Scientist: What is the starting design, and how does it sit on its target?

Colleague: It is a nanobody against a phosphohistidine phosphatase from Gallaecimonas, possibly a single domain of that enzyme. The structures and the changes in binding all come from computation, not experiment.

Scientist: The target sequence is MQILVMRHGEAEPQITHDAERRLTALGQQQAQAQGQWLKSLGWTPDALWVSTYLRAQQTAEQTLRALDAHPKRLVLPELTPDGNAGAVADLVAASPEIERLLIVSHMPLVSYLVEKLVPGEVPMAFATAQIVVIDIEDGKAKVSLRQLSSVD

The starting nanobody is QVQLVESGGGSVQAGGSLRLSCAASGSTSSIDRYGWFRQAPGKEREGVAALIVGNQKTYYANSVKGRFTVSLDNAKNTVYLQMNSLKPEDTALYYCAALLLIPEGKGTYKGSLYWGQGTQVTVSA

The predicted pose of the binder on its target:
């Protein structure tokens, strides 16, 4: 099983509601570049889990569009900034049929999620649109790659 | 909305067997899968078994594979965990979970994870 944990792209400052903050043009380009990078590897998700927040949904949409990928999409409140990384890890454990999972979420949740999925991993900050690749083999998880977007 | 009620926990000696039940009620037609989880004292909750309703395919943690069997009675909306060859390490509070999927169009679903209250399993040496 391979899990790609992705922070949303650069977003506009909060004007009214945080959940309604949109990606900037740069944030959209960051996500597109990550999708192009994944396509160049021949990687495609068979599942997407995404936060309810608009900037995460837009990040997922731009990434999938560049990939030309159409996975089953799950919108999860547990992936919001104040969400529950433990509940997300439980859902991963309940989803062993998924081979290639893309998760699009926020700091600090993406950092807590990596720590939950990979025991002993040190806390890490995510750049906007950064992808952390987790490989799970025979019940053992490791971080195999930390991919910055080529657009910054 | 779904409610999950576990039963069948108890105390057994090592090598014994127990059968856990999880009765689902409410919007049960929206249940995509069931999971069994456990939490030992001072440990994090861990996945034990999963069952996908649509194809009834089952999955197990390596620590329980060959000893535990998950099954579903669709007519009763009840999932079971048959636990054989129990070890002291299997001592935990066992939880049933269900993932509900609600279609939102365009291949998108809203996911909601529901939990039971848990049932205690104690395995003595």
């Amino acid at each position: 099983m391979q899990i790609l944990v992705m922070r949303h792209g650069e977003a506009e400052p909060q004007i009214t509601h945080d959940a309604e903050r949109r990606l900037t043009a740069l944030g959209q380009q960051q996500a597109q570049a990550q999708g192009q990078w994944l396509k160049s590897l021949g990687w495609t998700p068979d599942a997407l889990w995404v936060s309810t927040y608009l900037r995460a949904q837009q990040t997922a949409e731009q990434t999938l569009r560049a990939l030309d990928a159409h996975p089953k999409r799950l919108v999860l409140p547990e992936l919001t900034p104040d969400g529950n990384a433990g509940a997300v890890a439980d859902l991963v454990a309940a989803s062993p049929e998924i081979e290639r999972l893309l998760i699009v979420s926020h700091m600090p949740l993406v950092s807590y999620l990596v720590e939950k999925l990979v025991p002993g991993e040190v806390p890490m900050a995510f750049a906007t649109a950064q992808i952390v690749v987790i490989d799970i083999e025979d019940g053992k998880a490791k971080v195999s790659l930390r991919q910055l977007s080529s657009v910054d | 909305q779904v409610q999950l009620v576990e039963s069948g926990g108890g105390s057994v000696q090592a090598g014994g067997s127990l059968r856990l039940s999880c009765a689902a009620s409410g919007s049960t037609s929206s249940i995509d899968r069931y999971g069994w989880f456990r939490q030992a004292p001072g440990k994090e909750r861990e996945g034990v078994a999963a069952l996908i309703v649509g194809n009834q395919k089952t999955y197990y943690a390596n620590s329980v594979k060959g000893r535990f069997t998950v099954s579903l009675d669709n007519a009763k909306n009840t999932v079971y965990l048959q636990m054989n060859s129990l070890k002291p390490e299997d001592t935990a509070l066992y939880y049933c979970a269900a993932l509900l999927l609600i279609p939102e169009g365009k291949g998108t679903y809203k996911g909601s994870l529901y939990w039971g209250q848990g049932t205690q399993v104690t395995v003595s040496a």

Which parts meet?

Colleague: Numbering runs sequentially along each chain, with no antibody scheme. CDR3 lies along a target strand, making backbone hydrogen bonds to Arg73 and Val75. In CDR1, Asp32 forms a salt bridge with target Lys72, and Arg33 forms one with target Glu97. CDR2 rests against the target's Pro96 and Glu97, while the framework covers the helix around target Asp90.

Scientist: What does Y109S do in CDR3?

Colleague: Its computed effect is about neutral, so the starting design remains the template. Serine keeps the backbone bonds to target Arg73 and Val75 but gives up the ring's contact with target Lys72. The binder's Leu101 also leaves target Leu74. The ring seems dispensable here.

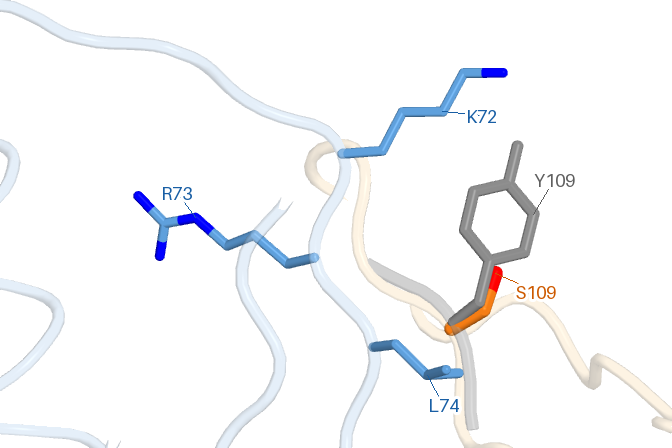
Y109S near target Lys72, Arg73 and Leu74, with the old side chain gray, the new one orange and target residues blue. These views use one predicted model apiece and draw its polar contacts as dashes; a bond that most other predictions lack is treated as absent in the text.

Scientist: And D32L, in CDR1?

Colleague: That is computed to be strongly unfavorable. Leucine cannot replace aspartate's salt bridge to target Lys72, and the design has no reliable modelled position. The charge pair may help anchor the nanobody.

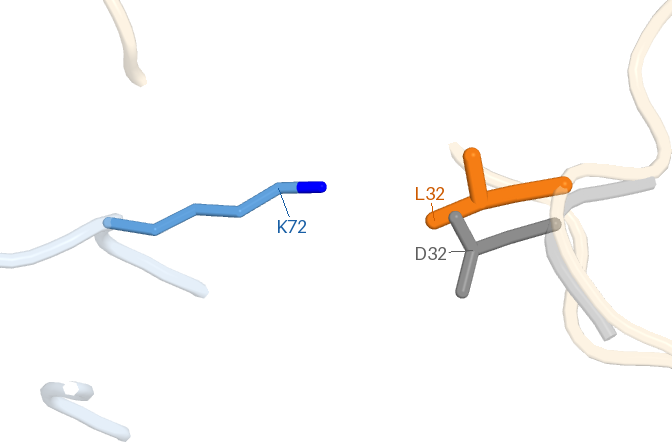
D32L beside target Lys72.

Scientist: How does K110L fare in CDR3?

Colleague: It is computed to be favorable and becomes the template. Lysine only grazes target Val75, whereas leucine settles against both Val75 and Pro77. That nonpolar patch probably suits a branched hydrocarbon better than a flexible, charged side chain.

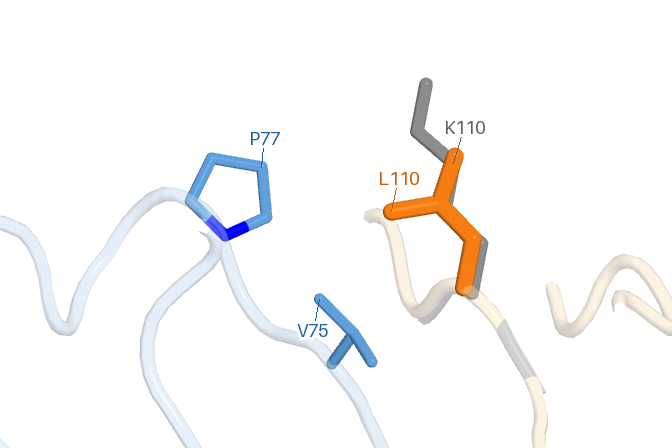
K110L with target Val75 and Pro77.

Scientist: What about I52N in CDR2?

Colleague: The computed change is very unfavorable. Isoleucine leans on target Glu97, but asparagine finds no lasting partner, and the binder's Leu110 loses target Pro77. Glutamate has a nonpolar stem, which may explain why a hydrophobic neighbor suits it.

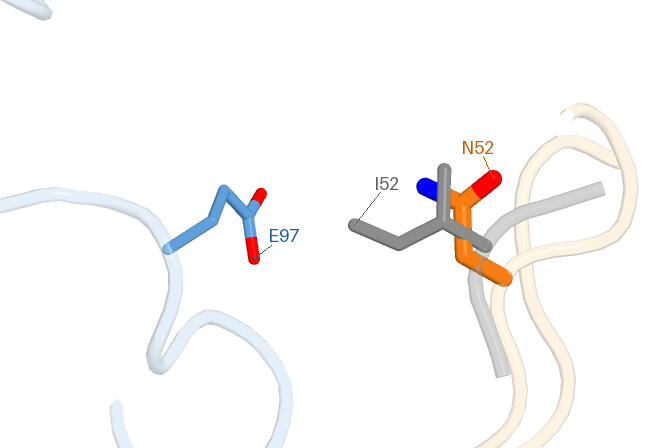
I52N next to target Glu97.

Scientist: Back in CDR3, what comes of G107N?

Colleague: This substitution is computed to be favorable, so it joins Leu110 in the template. Glycine offers just a backbone bond to target Arg73. Asparagine retains it, adds a hydrogen bond to the backbone of target Pro71 and lies against Lys72. Its amide plausibly suits the exposed backbone of that target loop.

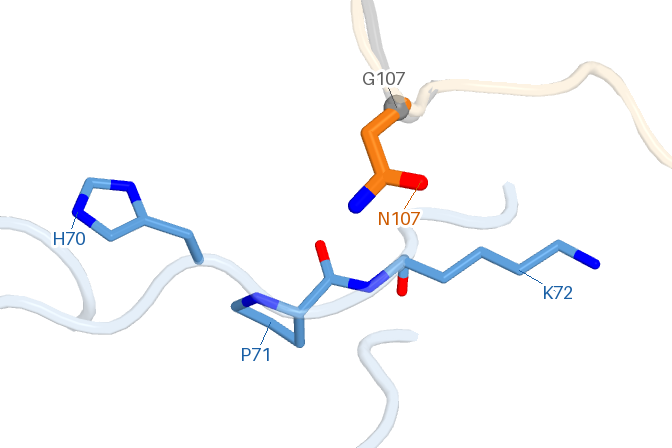
G107N alongside target His70, Pro71 and Lys72.

Scientist: Suppose the substitution is Y109R?

Colleague: Then the design is computed to be highly unfavorable. The backbone bonds survive, but target Lys72 loses its contacts with the binder's residue 109, Asn107 and Asp32. Since serine is tolerated in the starting design, the likely trouble is arginine's positive charge near that lysine, more than the missing ring.

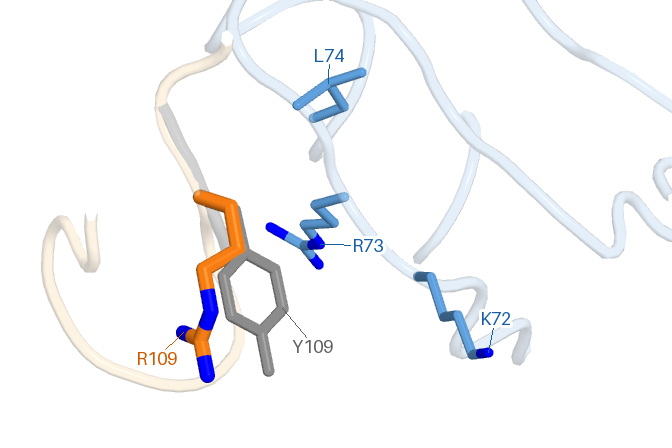
Y109R near target Lys72, Arg73 and Leu74.

Scientist: What happens with D32I?

Colleague: It is computed to be markedly unfavorable. The salt bridge to target Lys72 disappears, and isoleucine holds no steady contact. The binder's Arg33 gains packing with target Ser95, but Ile52 comes away from target Glu97. Both hydrophobic replacements thus suggest that position 32 needs its charge.

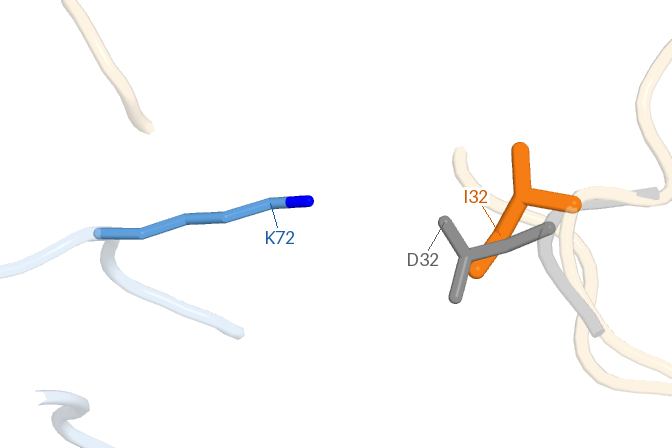
D32I beside target Lys72.

Scientist: And T108N, in CDR3?

Colleague: Unfavorable, as computed. Both side chains rest on target Arg73, though the neighboring binder residue Leu110 loses target Pro77. Threonine's branched shape favors an extended backbone and might keep this stretch aligned, but the local contacts don't settle the cause.

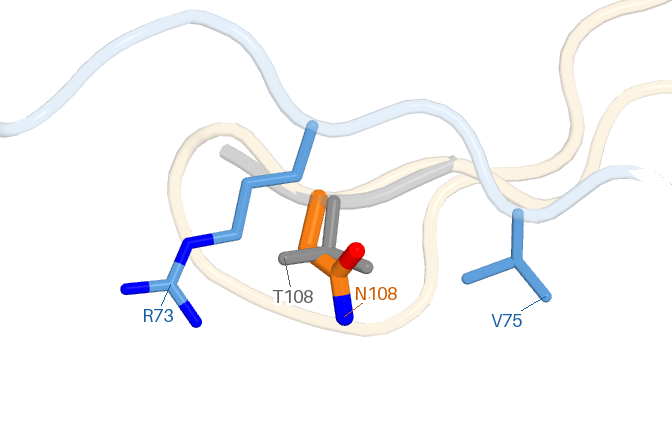
T108N with target Arg73 and Val75.

Scientist: How does Y59A/L99F/T108S/L110I do, spanning CDR2 and CDR3?

Colleague: The set is computed to be strongly unfavorable. There are gains: Phe99 reaches target Leu74 and Leu76 as well as Leu91, Ser108 hydrogen-bonds to target Arg73, and the binder's Glu104 pairs with that arginine. However, Ala59 loses target Glu97, Ile110 only skims the target strand and misses Pro77, and Asp32 parts from target Lys72. The losses apparently outweigh the gains, though no single substitution can be blamed.

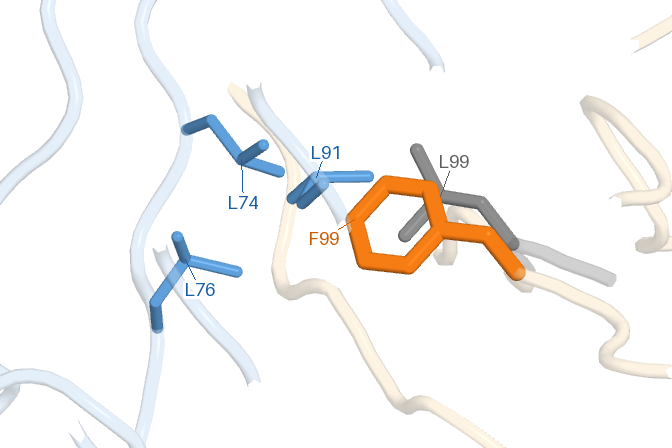
L99F among target Leu74, Leu76 and Leu91.

Scientist: What is the effect of K106P in CDR3?

Colleague: Computed binding is essentially unchanged, and the template keeps its lysine. Neither residue engages the target consistently, and the loop seems to accommodate proline's rigidity.

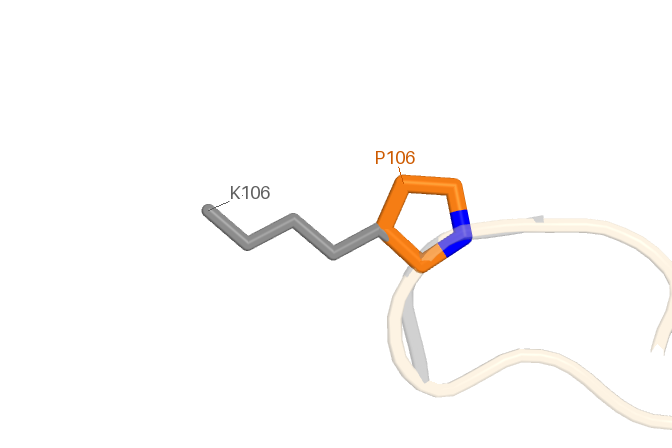
K106P, with no target residue close enough to be drawn.

Scientist: What about R33K/N107H/G111R/L113V, in CDR1 and CDR3?

Colleague: Together they are computed to be very unfavorable, with no dependable placement on the target. In the template, Arg33 bonds to the target's Ala94 backbone, Ser95 and Glu97, a network that lysine's single amine might not sustain. Arginine at 111 could crowd the backbone pairing with target Val75. Asn107's contacts also change hands, as does Leu113's faint touch on target Glu78 and Ala87, so the cause remains open.

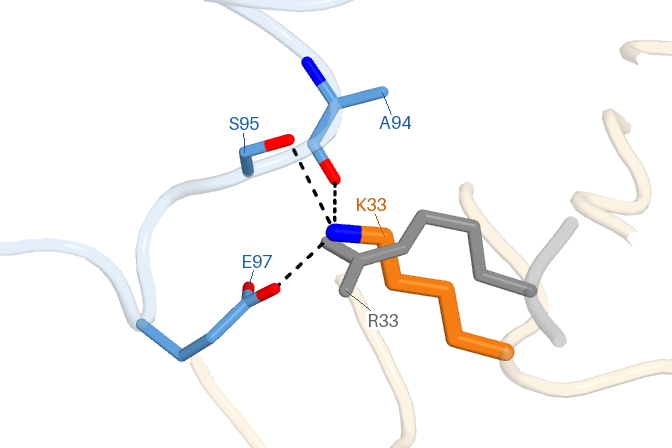
R33K with target Ala94, Ser95 and Glu97.

Scientist: And I52K/N107Y/Y109M/L113N, in CDR2 and CDR3?

Colleague: A large unfavorable change is computed here too. The binding arrangement is uncertain, so I can't describe new contacts. The design replaces the side chain resting on target Glu97 and two that rest on target Lys72, and makes position 113 polar. Their effects can't be separated.

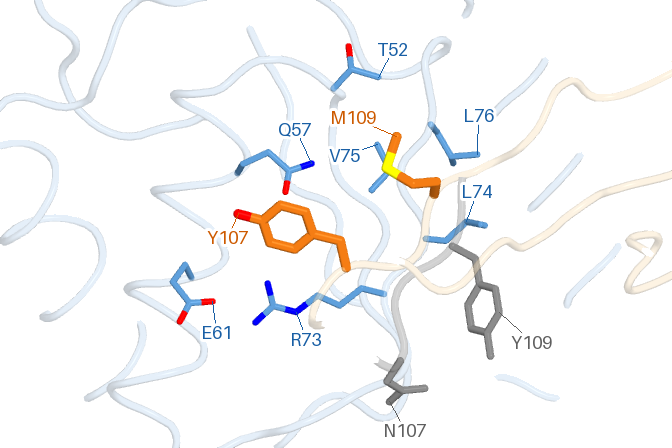
N107Y/Y109M laid onto the earlier design's pose, near target residues including Arg73, Leu74, Val75 and Leu76.

Scientist: How does K57R/L101A/E104L/G111A fare, also in CDR2 and CDR3?

Colleague: This combination is computed to be favorable, and all four substitutions enter the template. Ala111 keeps the backbone bond to target Val75 and adds a methyl group against target Leu74, which residue 101 no longer contacts. Leu104 brushes target Val75, where glutamate has no steady partner, and residue 57 stays uninvolved. The binder's Phe37 gains target Ala93, although Asn107 loses its bond to target Pro71 and Arg33 comes near the like charge of target Lys72. Shrinking 101 may make room for the methyl at 111, but the credit belongs to the group.

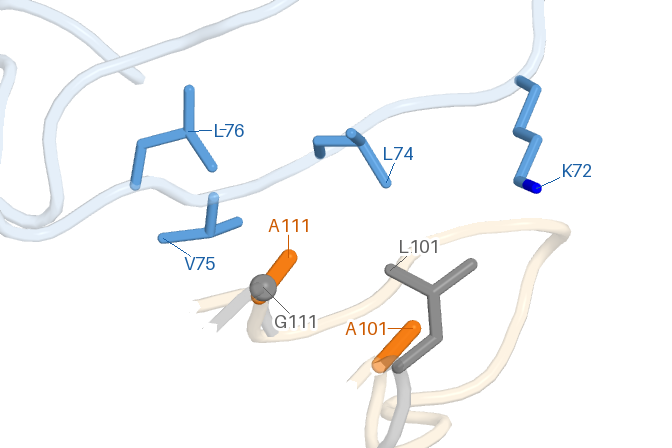
G111A/L101A with target Lys72, Leu74, Val75 and Leu76.

Scientist: What does L99S do in CDR3?

Colleague: It is computed to be unfavorable. Leucine sits against target Leu91, which serine scarcely reaches. Small gains elsewhere, including Asn107's restored bond to target Pro71, don't compensate, suggesting that this spot needs nonpolar bulk.

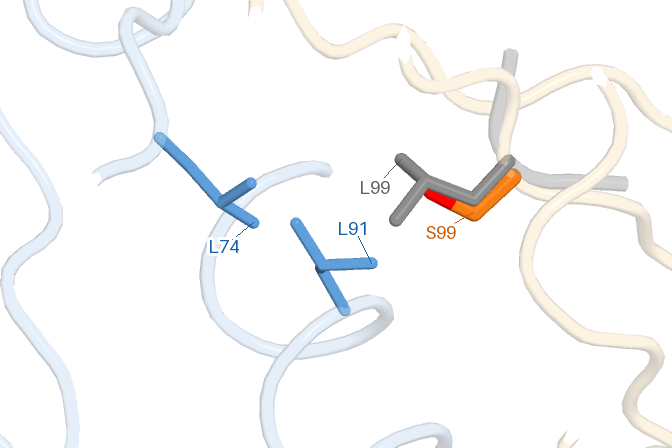
L99S near target Leu74 and Leu91.

Scientist: And N107H by itself?

Colleague: The computed result is about even, so asparagine stays. Histidine keeps the backbone bond to target Arg73 but drops the contact with Lys72, while the binder's Leu104 moves onto target Val75. Asparagine's bond to target Pro71 is already absent in this template, so there may be little to lose.

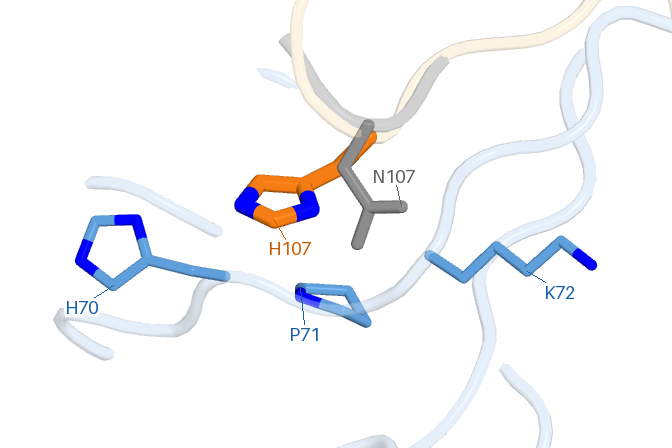
N107H alongside target His70, Pro71 and Lys72.

Scientist: Which design is best overall?

Colleague: The one carrying K57R/L101A/E104L/G107N/K110L/G111A. Relative to the start it is computed to be far more favorable, and its interface is predicted with confidence.

Its sequence is QVQLVESGGGSVQAGGSLRLSCAASGSTSSIDRYGWFRQAPGKEREGVAALIVGNQRTYYANSVKGRFTVSLDNAKNTVYLQMNSLKPEDTALYYCAALLAIPLGKNTYLASLYWGQGTQVTVSA

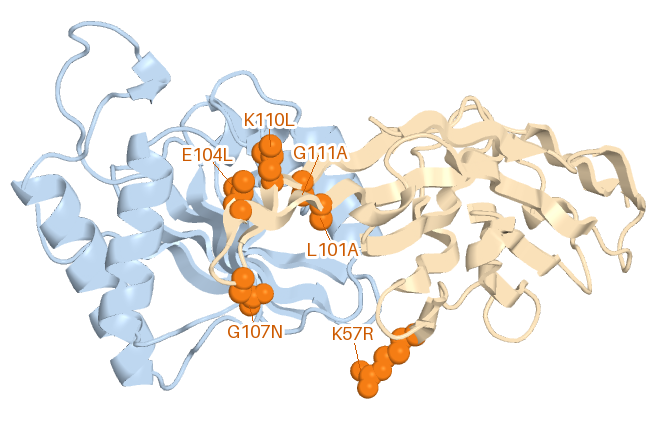
The whole final complex, with the target pale blue, the binder pale orange and the side chains that differ from the start as orange spheres.

Scientist: So what does this target want from a binder?

Colleague: The predictions favor a CDR3 whose backbone pairs with target Arg73 and Val75 through positions 107, 109 and 111, with nonpolar side chains around it: leucine at 110 for target Val75 and Pro77, and leucine at 99 for target Leu91. Alanine at 111 covers target Leu74, though its support comes only from a combined design. Asparagine or histidine suits 107, and threonine is preferred to asparagine at 108.

They also favor aspartate at 32 facing target Lys72 and isoleucine at 52 against target Glu97. The best design retains Arg33's network around that glutamate, plus framework salt bridges from Glu44 to target Lys116 and from Arg45 to target Asp90, none tested in isolation. The changes to avoid, on these predictions, are hydrophobic residues at 32, small polar ones at 52 or 99, and arginine at 109, beside the target's Lys72.